# Mutations in a nanobody designed against SdhE

The target is the FAD assembly factor SdhE from Gammaproteobacteria: MTSISKIRWQCRRGMRELDELLSSYLENKYQETSDKEKIAFNELLELSDPELVKLLLTPYQSDVPLINEMVGKIKKTKL

The starting nanobody, numbered sequentially along its chain, is: QVQLQESGGGLVQAGGSLRLSCAASGSTSSIRAMGWYRQAPGKEREFVAGINIFGTTSYADSVKGRFTISRDNDTVYLQMNSLKPEDTAVYYCAASNFILIRSERRYPYWGQGTQVTVSS

Here is the predicted structure of the unmutated complex.
């Protein structure tokens, strides 16, 4: 169920900038992250596209530091 | 299936304290956050406090410093101090499969609510 194939599929949102950020993080960082961070990333993928835009493409900070750390890593992986 | 049972509501004078409890039962291993919402008559339901499985807490600004949320396994507690008449509402326990705390639409499980009434 939570296979890398499913996660990879979930990274494809149909919006170029989101797809690039999520897929780059998945391929370059995800597998070395902690179990907590994997939970946070999988949860991020369950969010709607507007919520993902807010988290990944604006300066917005969530109420969960773990998610904010992960979002920071996602943004840096692309750059 | 998750069932949530609230307790601890009641009538209290302004300045007083109450402690709410919410016990989760059923398929609780999927729960990643629990929290409290409240609804006063004629108002929209609003977030009060929440806690996730990693110990992160979040509070509405209107209760910060007065209310404290805590968790012991599948039971969450809300200690409410320095109560004001505007805290009068039905308080609902909610549970989520997400570590995000303030995402109301992420809370599929809700208790029946417990009345809190703060008299002047």
């Amino acid at each position: 169920m939570t296979s890398i194939s499913k996660i990879r599929w979930q990274c494809r949102r149909g919006m170029r900038e989101l797809d690039e950020l999520l897929s780059s993080y998945l391929e370059n960082k995800y597998q070395e992250t902690s179990d907590k961070e994997k939970i946070a990333f999988n949860e991020l993928l369950e969010l709607s596209d507007p919520e993902l835009v807010k988290l990944l493409l604006t300066p917005y900070q969530s109420d969960v530091p773990l998610i904010n750390e992960m979002v920071g890593k996602i943004k840096k992986t692309k750059l | 299936q998750v069932q949530l049972q609230e307790s601890g509501g009641g009538l209290v004078q302004a300045g007083g304290s109450l402690r709410l409890s919410c016990a989760a039962s059923g398929s609780t291993s999927s729960i990643r956050a629990m929290g409290w919402y409240r609804q006063a008559p004629g108002k929209e339901r609003e977030f009060v406090a929440g806690i996730n499985i990693f110990g992160t807490t979040s509070y509405a600004d209107s209760v910060k410093g007065r209310f404290t949320i805590s968790r012991d396994n599948d039971t969450v507690y809300l200690q409410m101090n320095s109560l004001k008449p505007e805290d009068t509402a039905v308080y609902y326990c909610a549970a989520s499969n997400f570590i995000l705390i303030r995402s109301e639409r992420r809370y599929p499980y809700w208790g029946q609510g417990t009345q809190v009434t703060v008299s002047s």

All structures and outcomes here are computed rather than measured, with each mutation judged by how favorable its predicted interface looks.

1. The first design makes the mutation I101H in the binder's CDR3 loop, where Ile101 rests against the target's Val64. Predicted affinity decreases sharply, and the starting sequence is kept. The variant cannot be placed on the target with confidence, so its contacts are unknown. A polar, flat imidazole is probably a poor substitute for an aliphatic side chain beside valine.

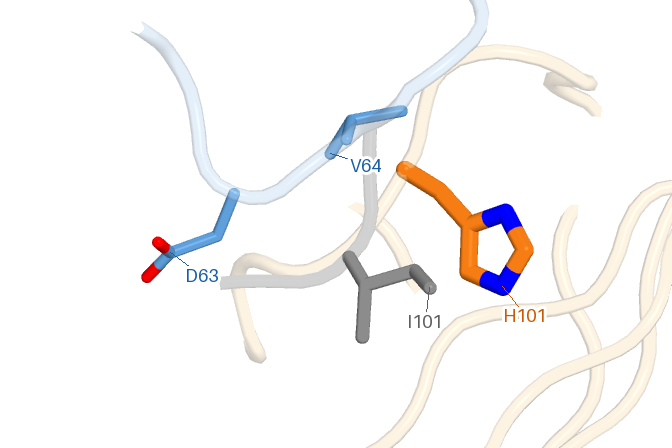
I101H is shown with the target's Asp63 and Val64, with the old side chain in gray, the new one in orange and target residues in blue. Only one of the repeated predictions is pictured each time, with dashes for its possible hydrogen bonds; a bond that most other predictions lack is treated as absent in the text.

2. I101R replaces the same isoleucine, the partner of the target's Val64, with a long, positive side chain. This is expected to hurt badly and is discarded. Again no reliable binding mode emerges. Although the target's Asp63 is nearby, the position seems to need a nonpolar group more than a complementary charge.

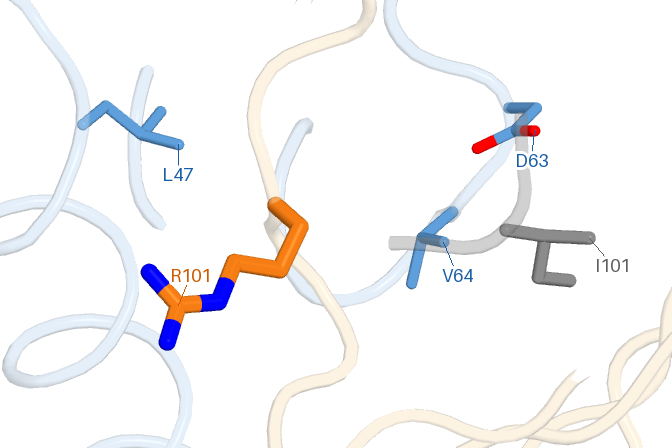
I101R is laid onto the earlier design's pose, near the target's Leu47, Asp63 and Val64.

3. F98K removes a CDR3 phenylalanine that lies against the target's helical residues Glu43 and Glu46. Predicted affinity decreases, so Phe98 stays. The lysine still touches Glu43 and forms a salt bridge with Glu46, while the binder's Glu104 comes close to the like-charged Glu51 of the target. An exposed ion pair may not repay the loss of the ring's broad surface, and the repulsion could add to the cost.

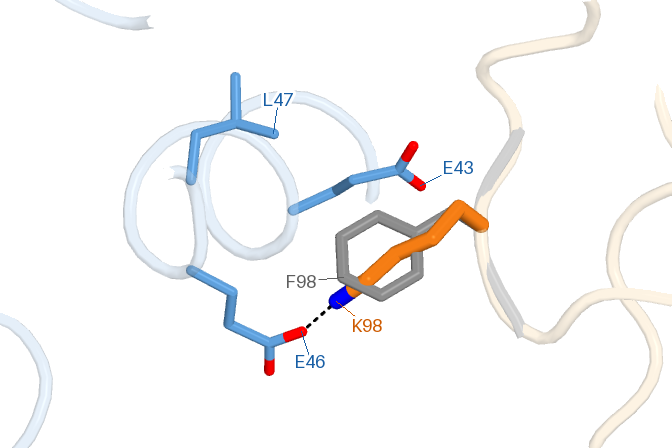
F98K is shown with the target's Glu43, Glu46 and Leu47.

4. This design combines I99L, L100M and I101M in CDR3. Ile99 touches the target's Ala40, Glu43 and Ile67, Leu100 touches Leu47 and Ile67, and both make backbone hydrogen bonds to Glu43; Ile101 meets Val64. Together the mutations are expected to help, and this becomes the best design so far. Both hydrogen bonds persist. Leu99 now contacts only Glu43, but Met100 reaches the target's Glu43, Leu47, Leu55, Ser62, Val64 and Ile67. Met101 lies against Asp63 and adds a backbone hydrogen bond to it. Flexible methionines may fit this surface more closely, though no single mutation can be given the credit.

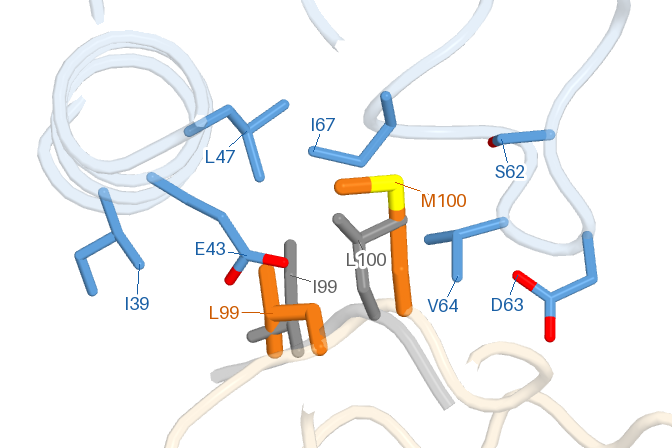
L100M and I99L are shown with target residues including Glu43, Leu47, Val64 and Ile67.

5. L99Q puts an amide in place of the new leucine, which contacts the target's Glu43 and hydrogen-bonds to it through the backbone. The result is a large decrease in predicted affinity, and Leu99 is retained. The complex is too uncertain for contacts to be read. Since glutamine has the same backbone groups, the likely problem is the cost of removing water from its polar side chain.

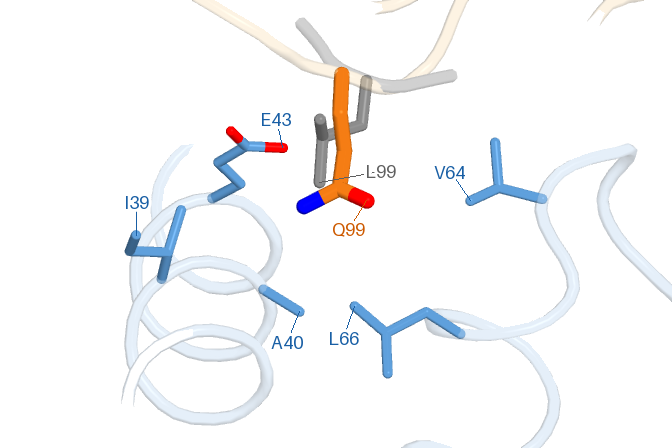
L99Q is shown with the target's Ile39, Ala40, Glu43, Val64 and Leu66.

6. In CDR2, S58K lengthens a serine that touches Asp63 in a target loop. The mutation is expected to hurt considerably and is dropped. Lys58 does form a salt bridge with Asp63, but the binder's Met101 loses its close fit against that residue, and Arg102 loses its backbone hydrogen bond to it. The lysine appears to compete with CDR3 for the same aspartate, gaining one interaction at the expense of more useful ones.

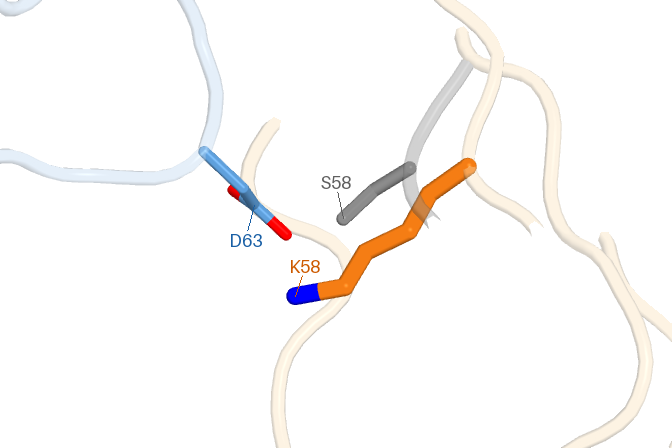
S58K is shown with the target's Asp63.

7. L99R places a positive charge where Leu99 meets the target's Glu43 through close contact and a backbone hydrogen bond. Predicted affinity falls steeply, so the leucine remains. The prediction settles on no dependable arrangement. Arginine could in principle pair with glutamate, but the result, like that for glutamine, suggests a site that prefers a hydrophobic side chain.

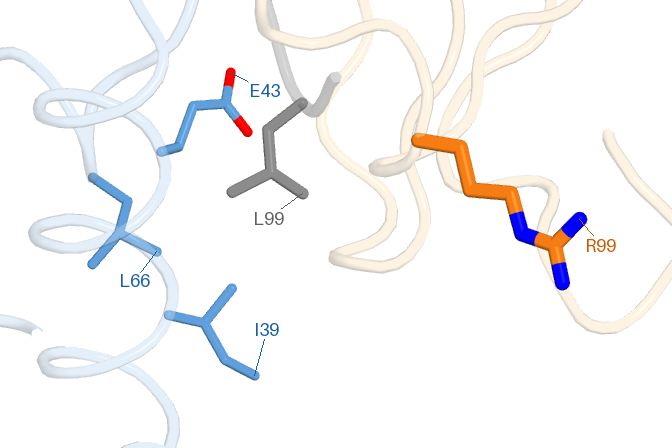
L99R is overlaid on the earlier design's pose, beside the target's Ile39, Glu43 and Leu66.

8. R106Y changes a CDR3 arginine that, in the best design so far, forms a salt bridge with the target's Glu51. Predicted affinity is essentially unchanged, and the mutation is not carried forward. Tyr106 hydrogen-bonds to Glu51, and the binder's Arg105 takes up a salt bridge with it. Meanwhile the binder's Met100 and Met101 lose their close contacts with Glu43 and Asp63, respectively. Gains and losses may simply cancel.

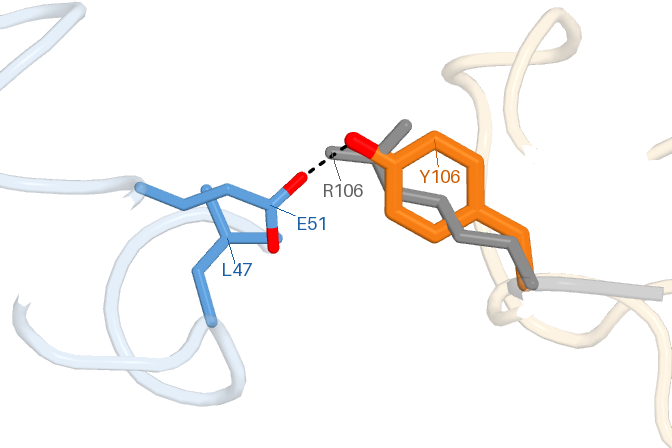
R106Y is shown with the target's Leu47 and Glu51.

9. L99K tries a slimmer positive side chain in place of the leucine that touches and hydrogen-bonds to the target's Glu43. It is expected to hurt greatly and is set aside, with no trustworthy placement of the binder. Glutamine, arginine and lysine all fare alike here, which points to polarity as the common difficulty.

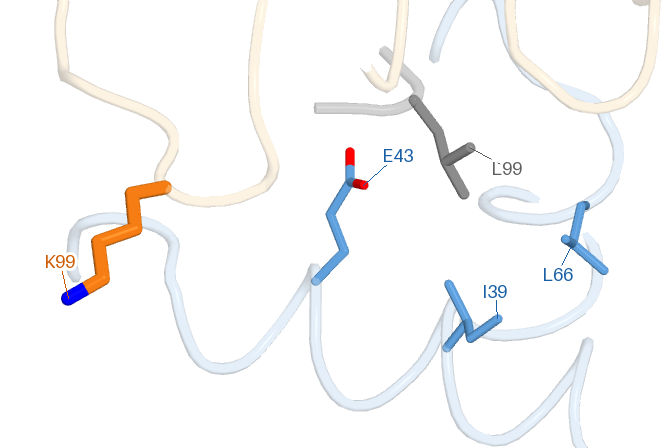
L99K is laid onto the earlier design's pose, with the target's Ile39, Glu43 and Leu66.

10. M101L alters the methionine that rests on the target's Asp63 and makes a backbone hydrogen bond to it. The mutation is expected to make little difference, and Met101 stays. Leu101 only grazes Asp63 and Val64, while the binder's Thr56 gains contact with Val64. Given the earlier results with histidine and arginine, nonpolar character seems to matter more here than exact shape.

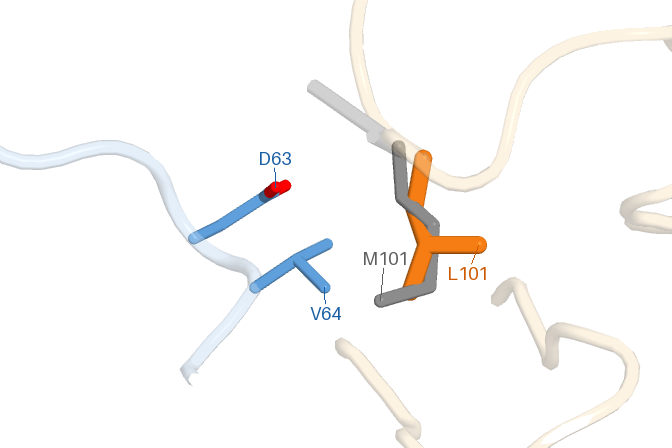
M101L is shown with the target's Asp63 and Val64.

11. T56Y enlarges a CDR2 threonine that only brushes the target's Asp63, Val64 and Pro65. Predicted affinity increases, making this the best design so far. Tyr56 lies against Val64, Pro65 and Leu66, where a target loop runs into a helix, and the binder's Arg105 gains a salt bridge with the target's Glu51. The aromatic ring probably covers a hydrophobic patch that threonine is too short to use.

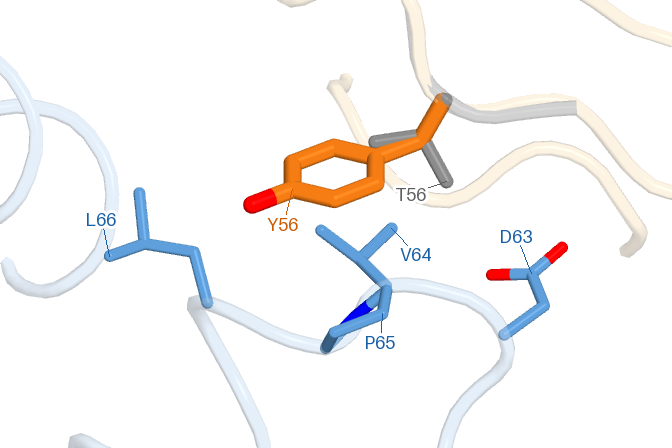
T56Y is shown with the target's Asp63, Val64, Pro65 and Leu66.

12. R32K shortens a CDR1 arginine that now forms a salt bridge with the target's Glu43. Predicted affinity holds about level, so Arg32 is kept. Lys32 gives up the bridge and leans on the target's Ile39 instead. Either the ion pair contributes little or the new nonpolar contact makes up for it.

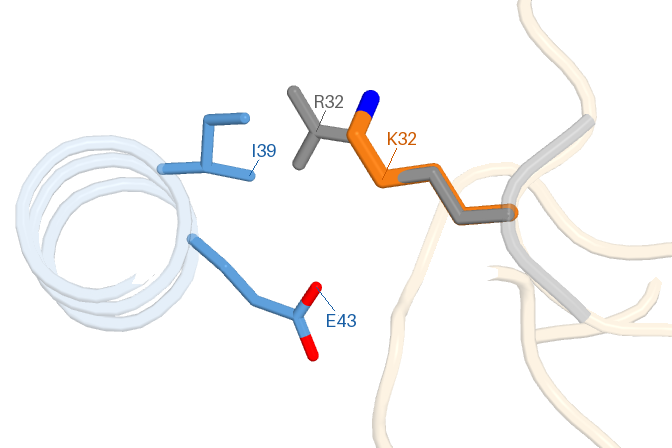
R32K is shown with the target's Ile39 and Glu43.

13. N52D converts an amide to a carboxylate in CDR2, where Asn52 has only marginal contact with the target's Val64. A large drop in predicted affinity follows, and the mutation is rejected. No clear binding mode remains to explain it. Because the two side chains are nearly the same size, charge is a plausible cause: a carboxylate would sit near a nonpolar valine on an already acidic surface.

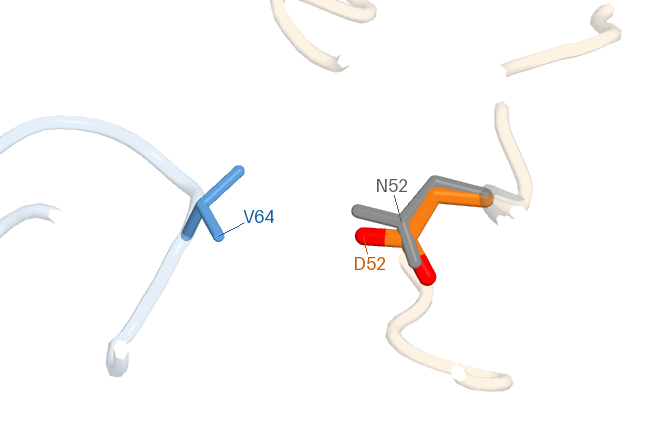
N52D is overlaid on the earlier design's pose, next to the target's Val64.

14. R105D reverses the charge of a CDR3 arginine that makes a salt bridge with the target's Glu51. This is expected neither to help nor to hurt appreciably, and Arg105 stays. Asp105 has no persistent contact with the target. The bridge thus seems dispensable, perhaps because it is exposed to water and the binder's Arg106 can also pair with Glu51.

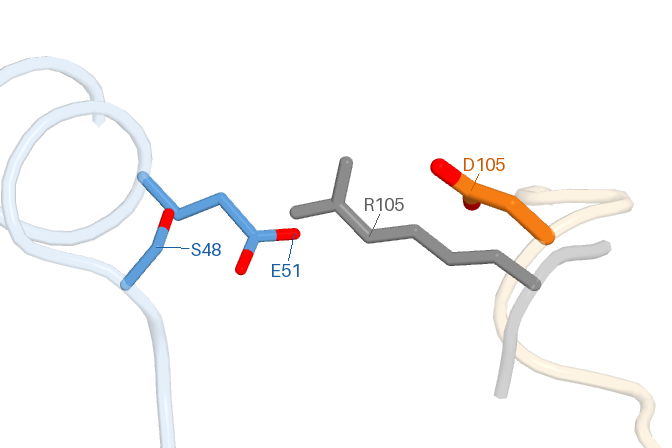
R105D is shown with the target's Ser48 and Glu51.

15. P108V replaces a proline near the end of CDR3 that has no stable contact with the target. The mutation is expected to help and joins the best design so far. Val108 makes no stable contact either, so the contacts do not explain the gain. Removing proline's backbone constraint might let the loop settle more favorably, but that is conjecture.

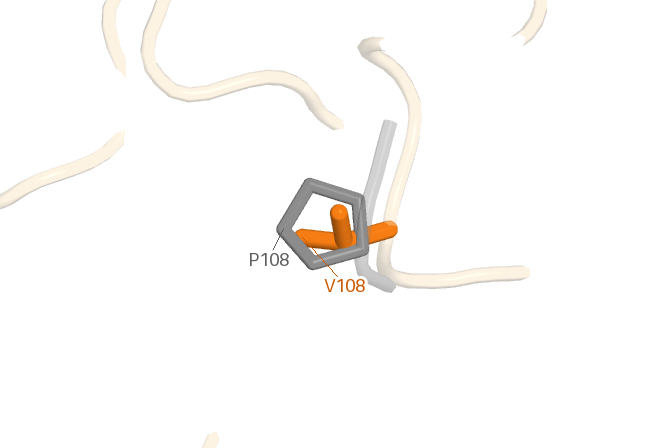
P108V is shown alone, as no target residue is close enough to be drawn.

16. F98R exchanges the phenylalanine, which now lies against the target's Glu43 and Leu47, for arginine. Predicted affinity decreases greatly, and Phe98 is preserved. Arg98 touches only Glu43. The binder's Met100 also loses its close contact with Glu43, and Arg105 loses its bridge to Glu51. Taken with the lysine result, this suggests that the ring both covers target surface and helps position the rest of CDR3.

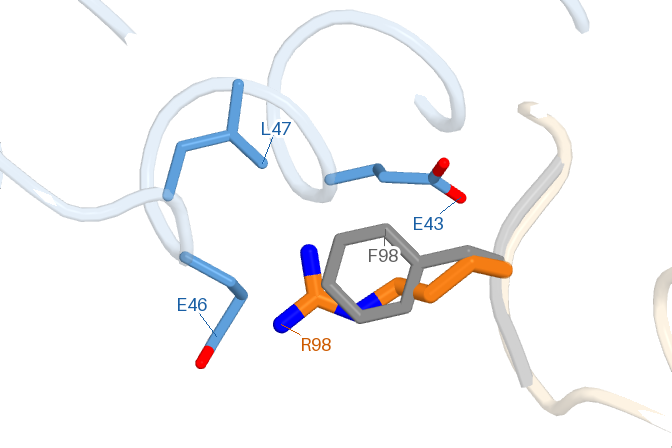
F98R is shown with the target's Glu43, Glu46 and Leu47.

17. This design combines F98K, L99F and R102N. Phe98 touches the target's Glu43 and Leu47; Leu99 touches Ala40 and Glu43, with a backbone hydrogen bond to the latter; Arg102 contacts Asp63 and hydrogen-bonds to it through the backbone. The set is expected to hurt severely and is not adopted. The binder can no longer be positioned reliably. F98K is unfavorable alone in an earlier design and probably contributes, but the effects of L99F and R102N cannot be separated.

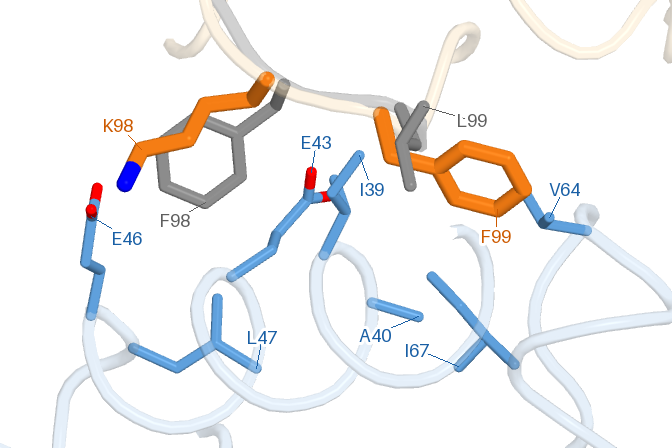
L99F and F98K are laid onto the earlier design's pose, with target residues including Ala40, Glu43, Glu46 and Leu47.

The best design overall is design 15, which carries T56Y, I99L, L100M, I101M and P108V. Its predicted affinity is much higher than that of the starting nanobody, though confidence in the modelled interface is only moderate.

Its sequence is: QVQLQESGGGLVQAGGSLRLSCAASGSTSSIRAMGWYRQAPGKEREFVAGINIFGYTSYADSVKGRFTISRDNDTVYLQMNSLKPEDTAVYYCAASNFLMMRSERRYVYWGQGTQVTVSS

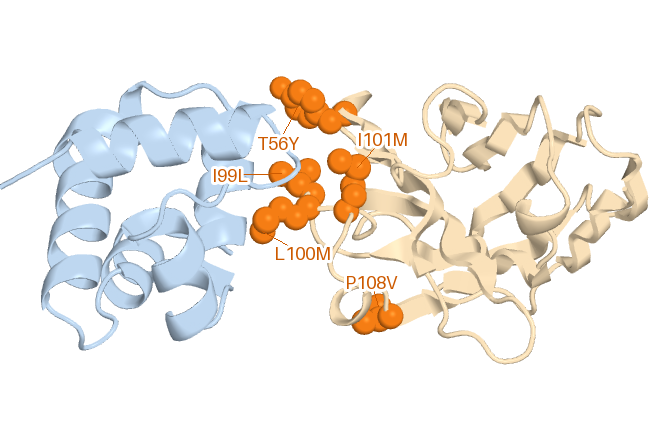
The final complex is shown with the target in pale blue, the binder in pale orange and the side chains that differ from the start as orange spheres.

For this target, the predictions favor a hydrophobic CDR3 segment anchored by backbone hydrogen bonds, from binder positions 99 and 100 to the target's Glu43 and from 101 and 102 to its Asp63. Position 98 does best with phenylalanine, against the target's Glu43 and Leu47. Position 99 suits an aliphatic residue such as leucine, methionine at 100 reaches the target's Leu47 and Ile67, and 101 accepts methionine or leucine. In CDR2, Phe54 covers the target's Lys36, Ile39 and Leu66, and tyrosine is favored over threonine at 56, against Val64, Pro65 and Leu66. Valine is preferred to proline at binder position 108, for reasons that remain unclear.

The predictions discourage adding positive charge merely because the target is acidic. The substitutions to avoid in the binder are lysine or arginine at 98, polar or charged side chains at 99 and 101, lysine in place of the small Ser58, and aspartate in place of Asn52. The salt bridges from binder positions 32, 105 and 106 each appear replaceable, so nonpolar fit and backbone hydrogen bonding deserve priority.